Interviewer: The target is an endonuclease/exonuclease/phosphatase family protein from Sphingomonadales: MRIVSWNCNGGLRRKTALLDDLNADILIVQECEDPAAYGADYRTWAGDHIWIGDLRSKGLGIFARSGLQLEPLDWQGSEFRLFLPARIGGRFDMLGAWTQNAKPASTAYIGQLWGYLQANRKNLSECTLVCGDFNSNRIWDRPRRIGNHSHVVADLAQLGLVSLYHHRLEEEQGAETVPTFYLSRKAERPFHIDYIFAHQDLTLQSGFSFEIGQAEQWLTASDHLPLIADLQIEHLPPLPRSS

The starting minibinder is: MEEELLRLFRSMSEEEKDELQEAFQSFLFGGKDVIKEFEDSDDDDDDDKAEYEEFEKLLDFAYKANKLLYEFRKQ

Predicted complex (target, then binder):
Amino acid sequence: MRIVSWNCNGGLRRKTALLDDLNADILIVQECEDPAAYGADYRTWAGDHIWIGDLRSKGLGIFARSGLQLEPLDWQGSEFRLFLPARIGGRFDMLGAWTQNAKPASTAYIGQLWGYLQANRKNLSECTLVCGDFNSNRIWDRPRRIGNHSHVVADLAQLGLVSLYHHRLEEEQGAETVPTFYLSRKAERPFHIDYIFAHQDLTLQSGFSFEIGQAEQWLTASDHLPLIADLQIEHLPPLPRSS
Amino acid sequence: MEEELLRLFRSMSEEEKDELQEAFQSFLFGGKDVIKEFEDSDDDDDDDKAEYEEFEKLLDFAYKANKLLYEFRKQ
Repeated sequence: MRIVSWNCNGGLRRKTALLDDLNADILIVQECEDPAAYGADYRTWAGDHIWIGDLRSKGLGIFARSGLQLEPLDWQGSEFRLFLPARIGGRFDMLGAWTQNAKPASTAYIGQLWGYLQANRKNLSECTLVCGDFNSNRIWDRPRRIGNHSHVVADLAQLGLVSLYHHRLEEEQGAETVPTFYLSRKAERPFHIDYIFAHQDLTLQSGFSFEIGQAEQWLTASDHLPLIADLQIEHLPPLPRSS
Repeated sequence: MEEELLRLFRSMSEEEKDELQEAFQSFLFGGKDVIKEFEDSDDDDDDDKAEYEEFEKLLDFAYKANKLLYEFRKQ
């Protein structure tokens, strides 16, 4: 199964050919338009999807391909922005993420994700993937603040969920050599702020791969690069029995 | 510039460095929206161009200073 996460920097309806070339089974796209509010070509391209957002022009979408079933989940924490839980093919859960600014500033970005994870402890499992734009990196950790980037990484690790980038490259949080974002699309201002977290058993499989799109190919379309993971999802732990 | 910043960081408390780190993060992430405002202003007069160039210099400074502060604190 190929999973792609991409902050498209708006205007997804004009960028669909770039994503089609990736042949993804699941797309998690941040800053994309609501297909229901736009023309027939974009709605047809969207196909089976779920979308949330405060503005019709910029939200968070999950788009299913390859006949995969996409079921929105009724999780807690609607006060935290923006998070989109869905069940994929009746087999595993996808939590799409695009963290937002918030007040007070201590709850902004990674603080939103931390709050969402706390509100959904009973809903998270070893078969949950967390994918998206976290707008965060360990380089901004405040050591005494509860709910910082490192606390989120540690909470996910308690479920066996690892960053696919950091596991593949054997790099530490805050010391990444490959960026996911370029401020003002300038090559001299890289950051690493987009992630796919998944159960560590997936990384042991021969079919596992993880790539970040090349800047020379993607920066003309967005200030973020796509995260591209090939996963043998049959090796995920089973969904928890009915809760 | 780097040597001056390192001297400043050595003189700061841990709380002051925490606050500066948060300020850099807020400025860098907020700067994306400011860049969009300049881009949406399709007016290419000299005042708009100069204002954009000054803001970009501030982003360059904030990027470098944020990275240096992180590396300083990691030691």

Designer: Every structure and outcome here is a computed prediction, with nothing measured in a lab.

Interviewer: Is there any binding benefit from E14M, K32I and K36S in helix 2, with E56M in helix 3?

Designer: None, they're a large predicted liability. They remove binder Lys36's salt bridge to target Glu31 and binder Glu56's to target Lys186 and Arg189. No reliable placement emerges, so I can't single out a cause. The start remains the baseline.

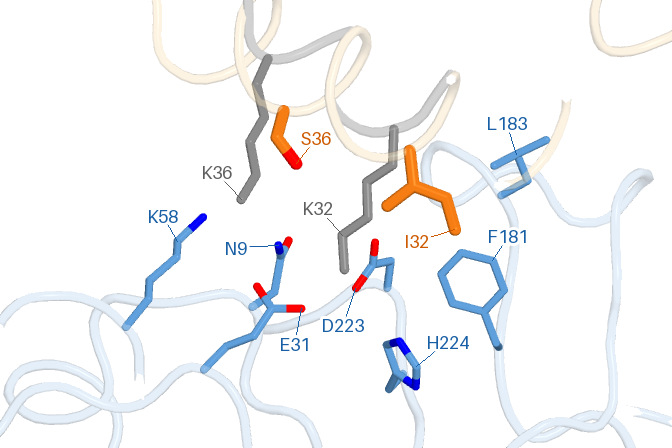
K32I and K36S near target Glu31, Lys58 and Leu183, with old side chains gray, new ones orange and target residues blue. Dashes in these pictures mark polar contacts in a single prediction; a bond that most other predictions lack is treated as absent in the text.

Interviewer: Are D18E in helix 2 and N66L in helix 3 neutral for binding?

Designer: No, they're predicted to be detrimental, so the baseline stays. Position 18 trades contact with target Arg142 for Pro143 and a salt bridge to Arg144. Leucine still touches target Trp140 but loses asparagine's hydrogen bond to it, a possible cost.

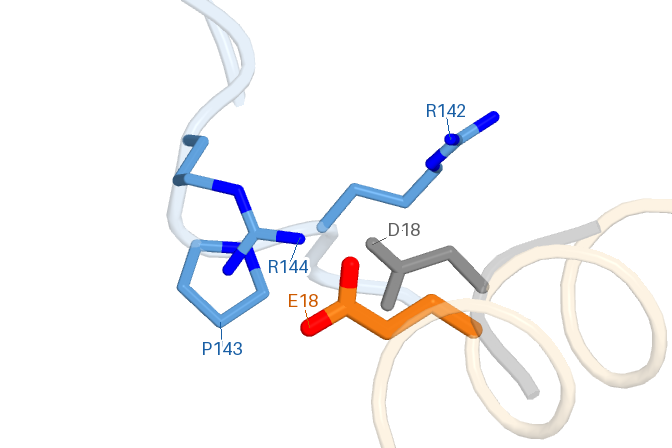
D18E beside target Arg142, Pro143 and Arg144.

Interviewer: Do K32R and, in helix 3, K57D make the association less stable?

Designer: No, the modelled association becomes more stable, and this is the new baseline. Where lysine grazes the target, arginine's broad tip hydrogen-bonds to its Asn135 while the side chain rests on Phe181 and Leu183. Position 57 has no lasting contact, so arginine seems the likelier contributor.

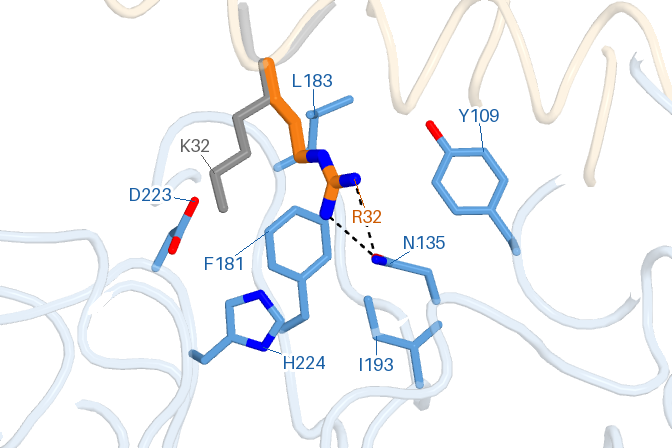
K32R among target Asn135, Phe181 and Leu183.

Interviewer: Is complex formation favoured by Q21I, R32I and I35Q in helix 2, with Y63Q in helix 3?

Designer: It's strongly disfavoured in the prediction, and we keep the baseline. Binder Gln35 gains a hydrogen bond to target Ser184, but the isoleucines lose bonds to target Asp141 and Asn135. Position 63 also gives up its ring against target Pro190.

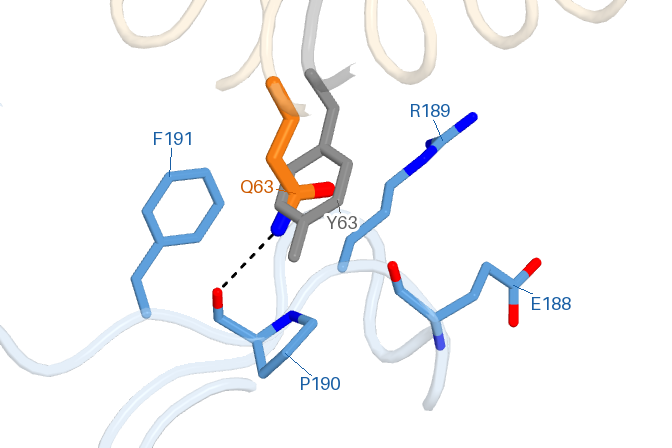
Y63Q against target Arg189, Pro190 and Phe191.

Interviewer: Would you expect E22D and Q25W, both in helix 2, to loosen the binder's hold?

Designer: Yes, I'd expect it to loosen, so neither is kept. The shorter aspartate retains salt bridges to target Arg142 and Arg145 but stops nestling against Ala105 and Arg142. Tryptophan reaches target Tyr109 as binder Phe29 loses it, which may reflect crowding.

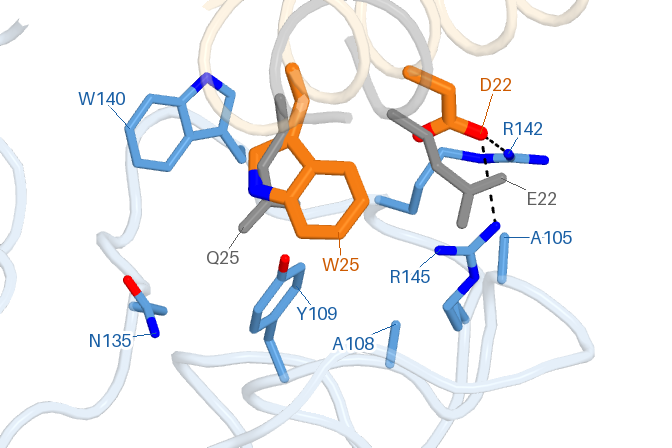
E22D and Q25W near target Tyr109, Trp140, Arg142 and Arg145.

Interviewer: Does binding benefit from L59R and Y70M in helix 3?

Designer: No, they're a major predicted liability, and the baseline stands. The original leucine lies against target Leu183 and the tyrosine against Ile139. Disturbing those hydrophobic contacts may matter, but the new design has no dependable pose to inspect.

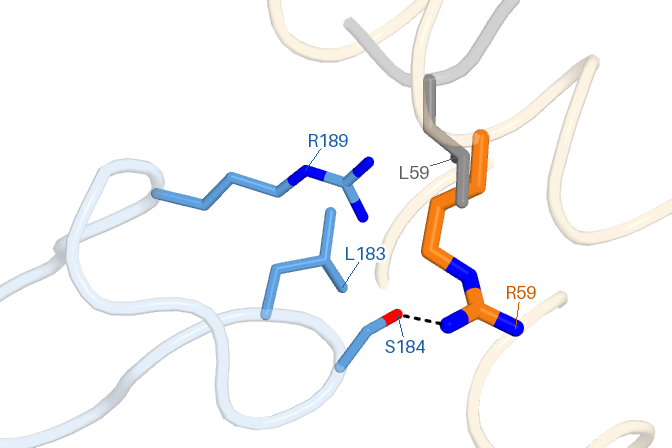
L59R near target Leu183, Ser184 and Arg189.

Interviewer: Is Q21T a neutral change?

Designer: No, it's predicted to be beneficial and becomes the baseline. Glutamine's hydrogen bond to the backbone of target Asp141 goes, and threonine tucks against Trp140 and Arg142. The compact side chain may seat the binder better, since its Leu28 and Tyr70 also gain contacts.

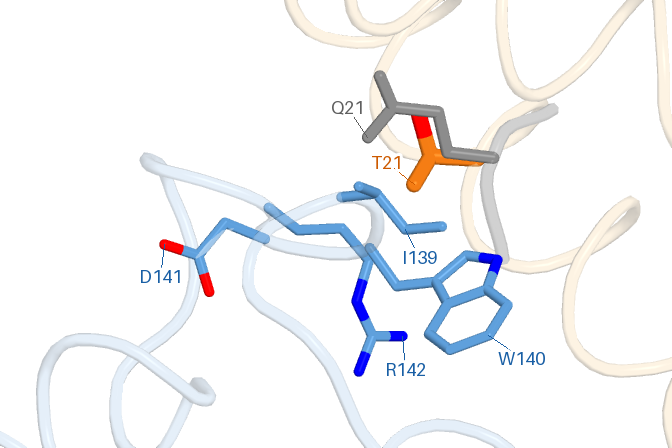
Q21T beside target Trp140, Asp141 and Arg142.

Interviewer: Does F29E, in helix 2, destabilize the association?

Designer: No, predicted stability is about the same, so the baseline stays. Glutamate keeps phenylalanine's contacts with target Tyr109 and Asn135 but loses Trp140 and Ile193. Binder Arg32 switches to salt bridges with target Glu31 and Asp223, perhaps compensating.

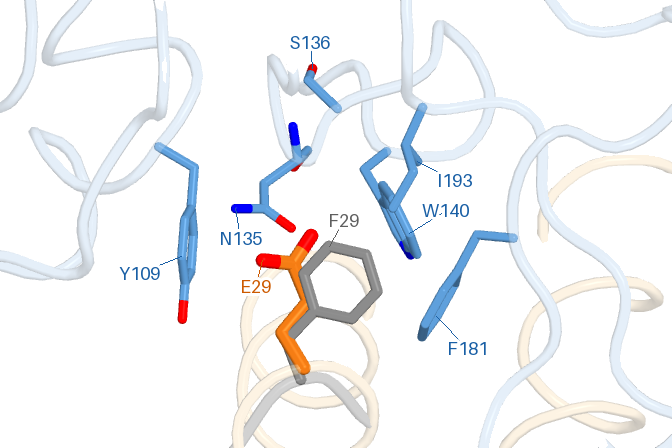
F29E among target Tyr109, Asn135, Trp140 and Ile193.

Interviewer: Is complex formation favoured or disfavoured by D60S in helix 3?

Designer: Neither, it's essentially unaffected in the prediction, and we don't keep it. A hydrogen bond replaces the salt bridge to target Arg189, so this charge seems dispensable.

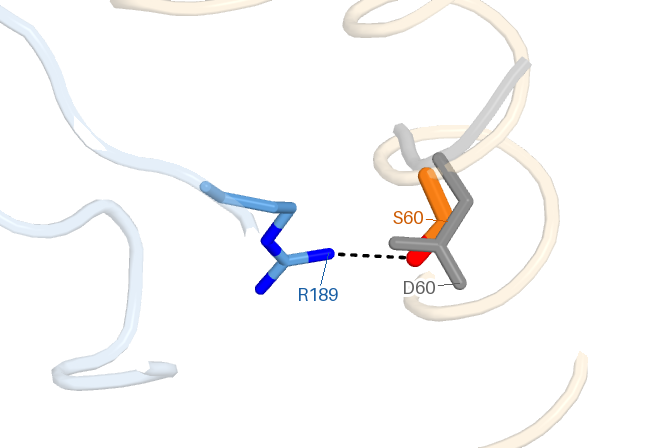
D60S beside target Arg189.

Interviewer: Would R32I alone loosen the hold?

Designer: Yes, the predicted hold loosens, so arginine stays. Isoleucine still touches target Phe181 and Leu183 but cannot hydrogen-bond to Asn135. Hydrophobic contact alone appears insufficient here.

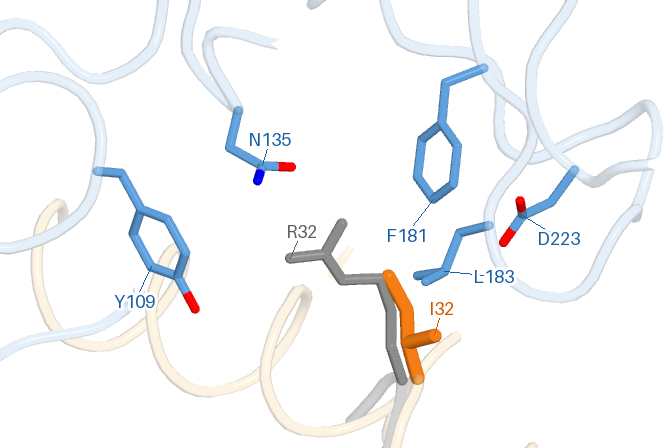
R32I near target Asn135, Phe181 and Leu183.

Interviewer: Any binding benefit from E22Q?

Designer: No predicted benefit and no harm, leaving the baseline as it is. Glutamine preserves the fit against target Ala105 and Arg142, with a hydrogen bond replacing the salt bridge. Reach may matter more than charge.

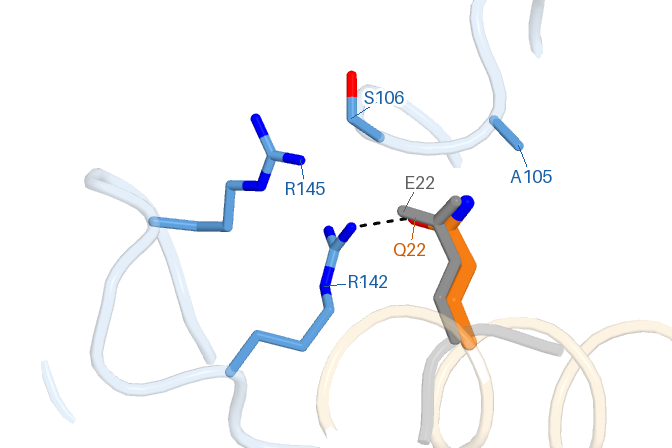
E22Q beside target Ala105, Ser106 and Arg142.

Interviewer: Are Q25I, R32Q, K36R and L59K neutral together?

Designer: No, they're detrimental in the prediction and are dropped. Binder Arg36 gains salt bridges to target Glu31 and Asp223, but positions 25 and 32 both lose hydrogen bonds to target Asn135. Lysine also brings positive charge near target Arg189, which may repel it.

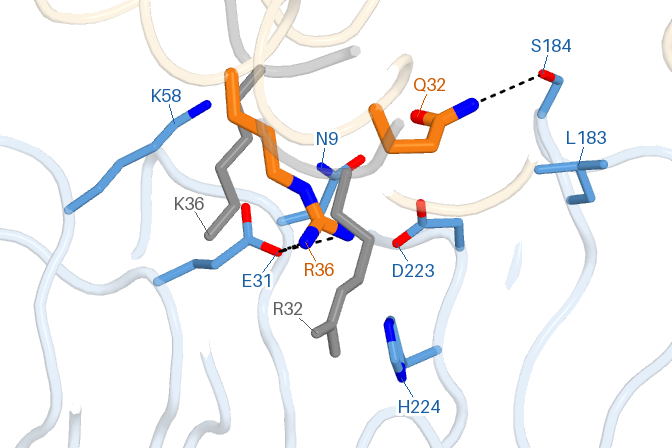
K36R and R32Q near target Glu31, Ser184 and Asp223, with the old binder laid onto the new pose.

Interviewer: Do S26P, F29M and R32Q in helix 2, with D60P, make the association less stable?

Designer: Yes, much less stable as modelled, so the baseline holds. Positions 29 and 32 lose contact with target Asn135, and position 60 loses its salt bridge to Arg189. Proline lacks a backbone amide hydrogen, so both helices may also suffer.

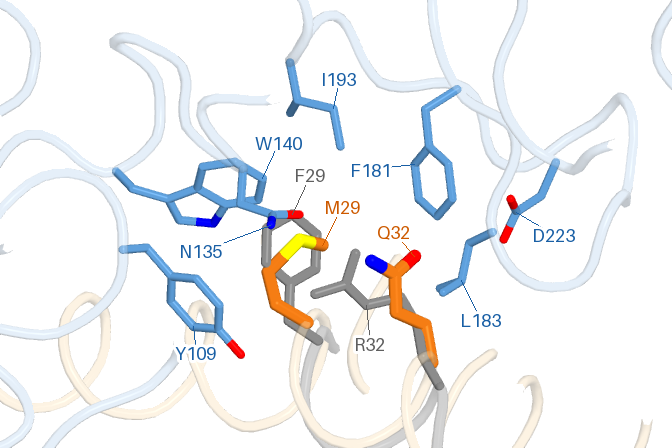
F29M and R32Q near target Tyr109, Asn135 and Phe181.

Interviewer: Do Q25M, F29V, L59Q and Y63Q favour complex formation?

Designer: They're predicted to disfavour it strongly, and none is kept. Methionine loses the hydrogen bond to target Asn135's backbone, valine no longer reaches Ile193, and glutamine at 63 covers less of Pro190. The glutamines also make hydrophobic contacts more polar, though I can't apportion the damage.

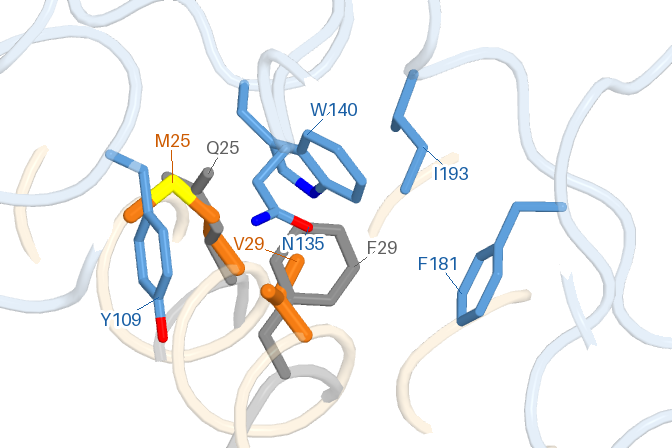
F29V and Q25M near target Asn135, Trp140 and Ile193.

Interviewer: Would S26D and F29L, with E56Q and L58M in helix 3, loosen the hold?

Designer: No, they're expected to tighten it, giving a new baseline. Aspartate hydrogen-bonds to target Asn101, where serine hardly meets the target. Leucine retains target Tyr109, Asn135 and Trp140, glutamine trades salt bridges for hydrogen bonding to Arg189, and methionine makes no lasting contact. No single change can claim the gain.

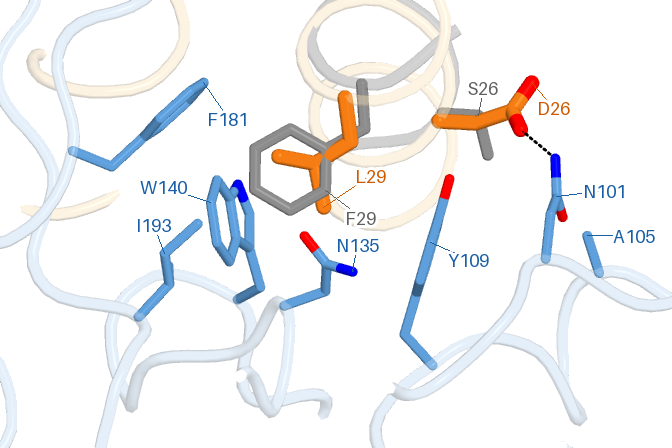
F29L and S26D near target Asn101, Tyr109 and Trp140.

Interviewer: Does Q56M bring any binding benefit?

Designer: Neither benefit nor harm is predicted, so glutamine stays. Methionine loses the hydrogen bonds to target Ser184 and Arg189 and merely brushes them, suggesting those bonds contribute little.

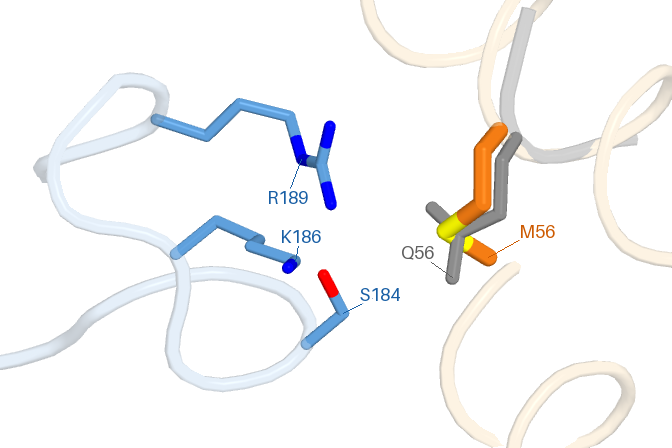
Q56M near target Ser184, Lys186 and Arg189.

Interviewer: Are E15D and L29I in helix 2, with L59R and Y63F, neutral?

Designer: No, they're predicted to be very detrimental, and the baseline stays. Aspartate gains a salt bridge to target Arg144, and isoleucine keeps leucine's partners. But arginine puts like charge beside target Arg189, and phenylalanine lacks tyrosine's hydrogen bond to the backbone of Pro190. Either could be costly.

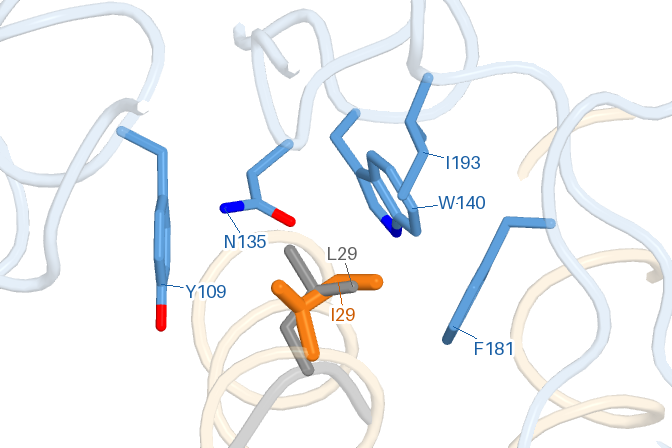
L29I among target Tyr109, Asn135 and Trp140.

Interviewer: Does R73A, in helix 3, destabilize the association?

Designer: No, computed stability is about the same, and it isn't adopted. Arginine only skims target Asp141 and Pro143, so alanine has little to lose.

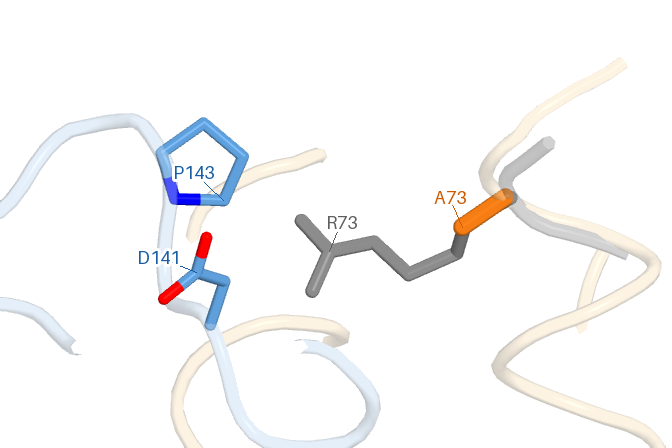
R73A near target Asp141 and Pro143.

Interviewer: Which design is best overall?

Designer: The one carrying Q21T, S26D, F29L, K32R, E56Q, K57D and L58M, which is predicted to bind far better than the start: MEEELLRLFRSMSEEEKDELTEAFQDFLLGGRDVIKEFEDSDDDDDDDKAEYEEFQDMLDFAYKANKLLYEFRKQ

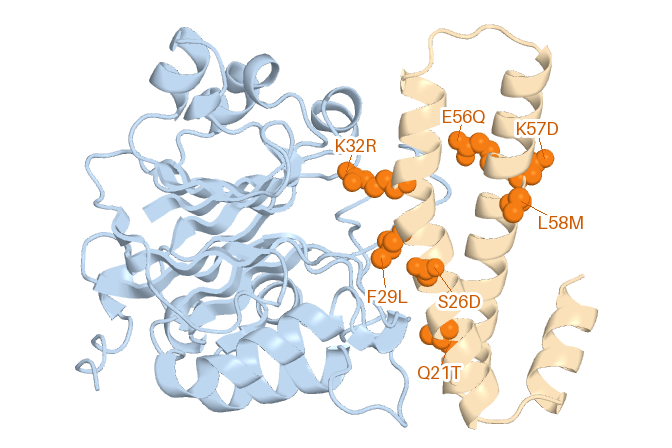
The final complex, target pale blue and binder pale orange, with changed side chains as orange spheres.

Interviewer: What does this target want from a binder?

Designer: On helix 2, the predictions favour compact threonine at 21 against target Trp140 and Arg142, and arginine at 32. In the final complex, that arginine pairs with target Glu31 and Asp223 and hydrogen-bonds to Asn7 and Asn9. The best design also has glutamine at 25 bonding to target Asn135, aspartate at 26 reaching Asn101, and leucine at 29 against Tyr109 and Trp140.

On helix 3, they favour keeping Leu59 against target Leu183, Tyr63 over Pro190 and Phe191, Asn66 bonded to Trp140, and Tyr70 on Ile139. Every design replacing one of these fares worse, though always alongside other changes.

Binder positions 22, 29, 56, 60 and 73 each tolerate a substitution, and extra salt bridges don't guarantee a gain. The predictions argue against isoleucine at 32 and, less directly, against positive charge at 59 and prolines within the helices.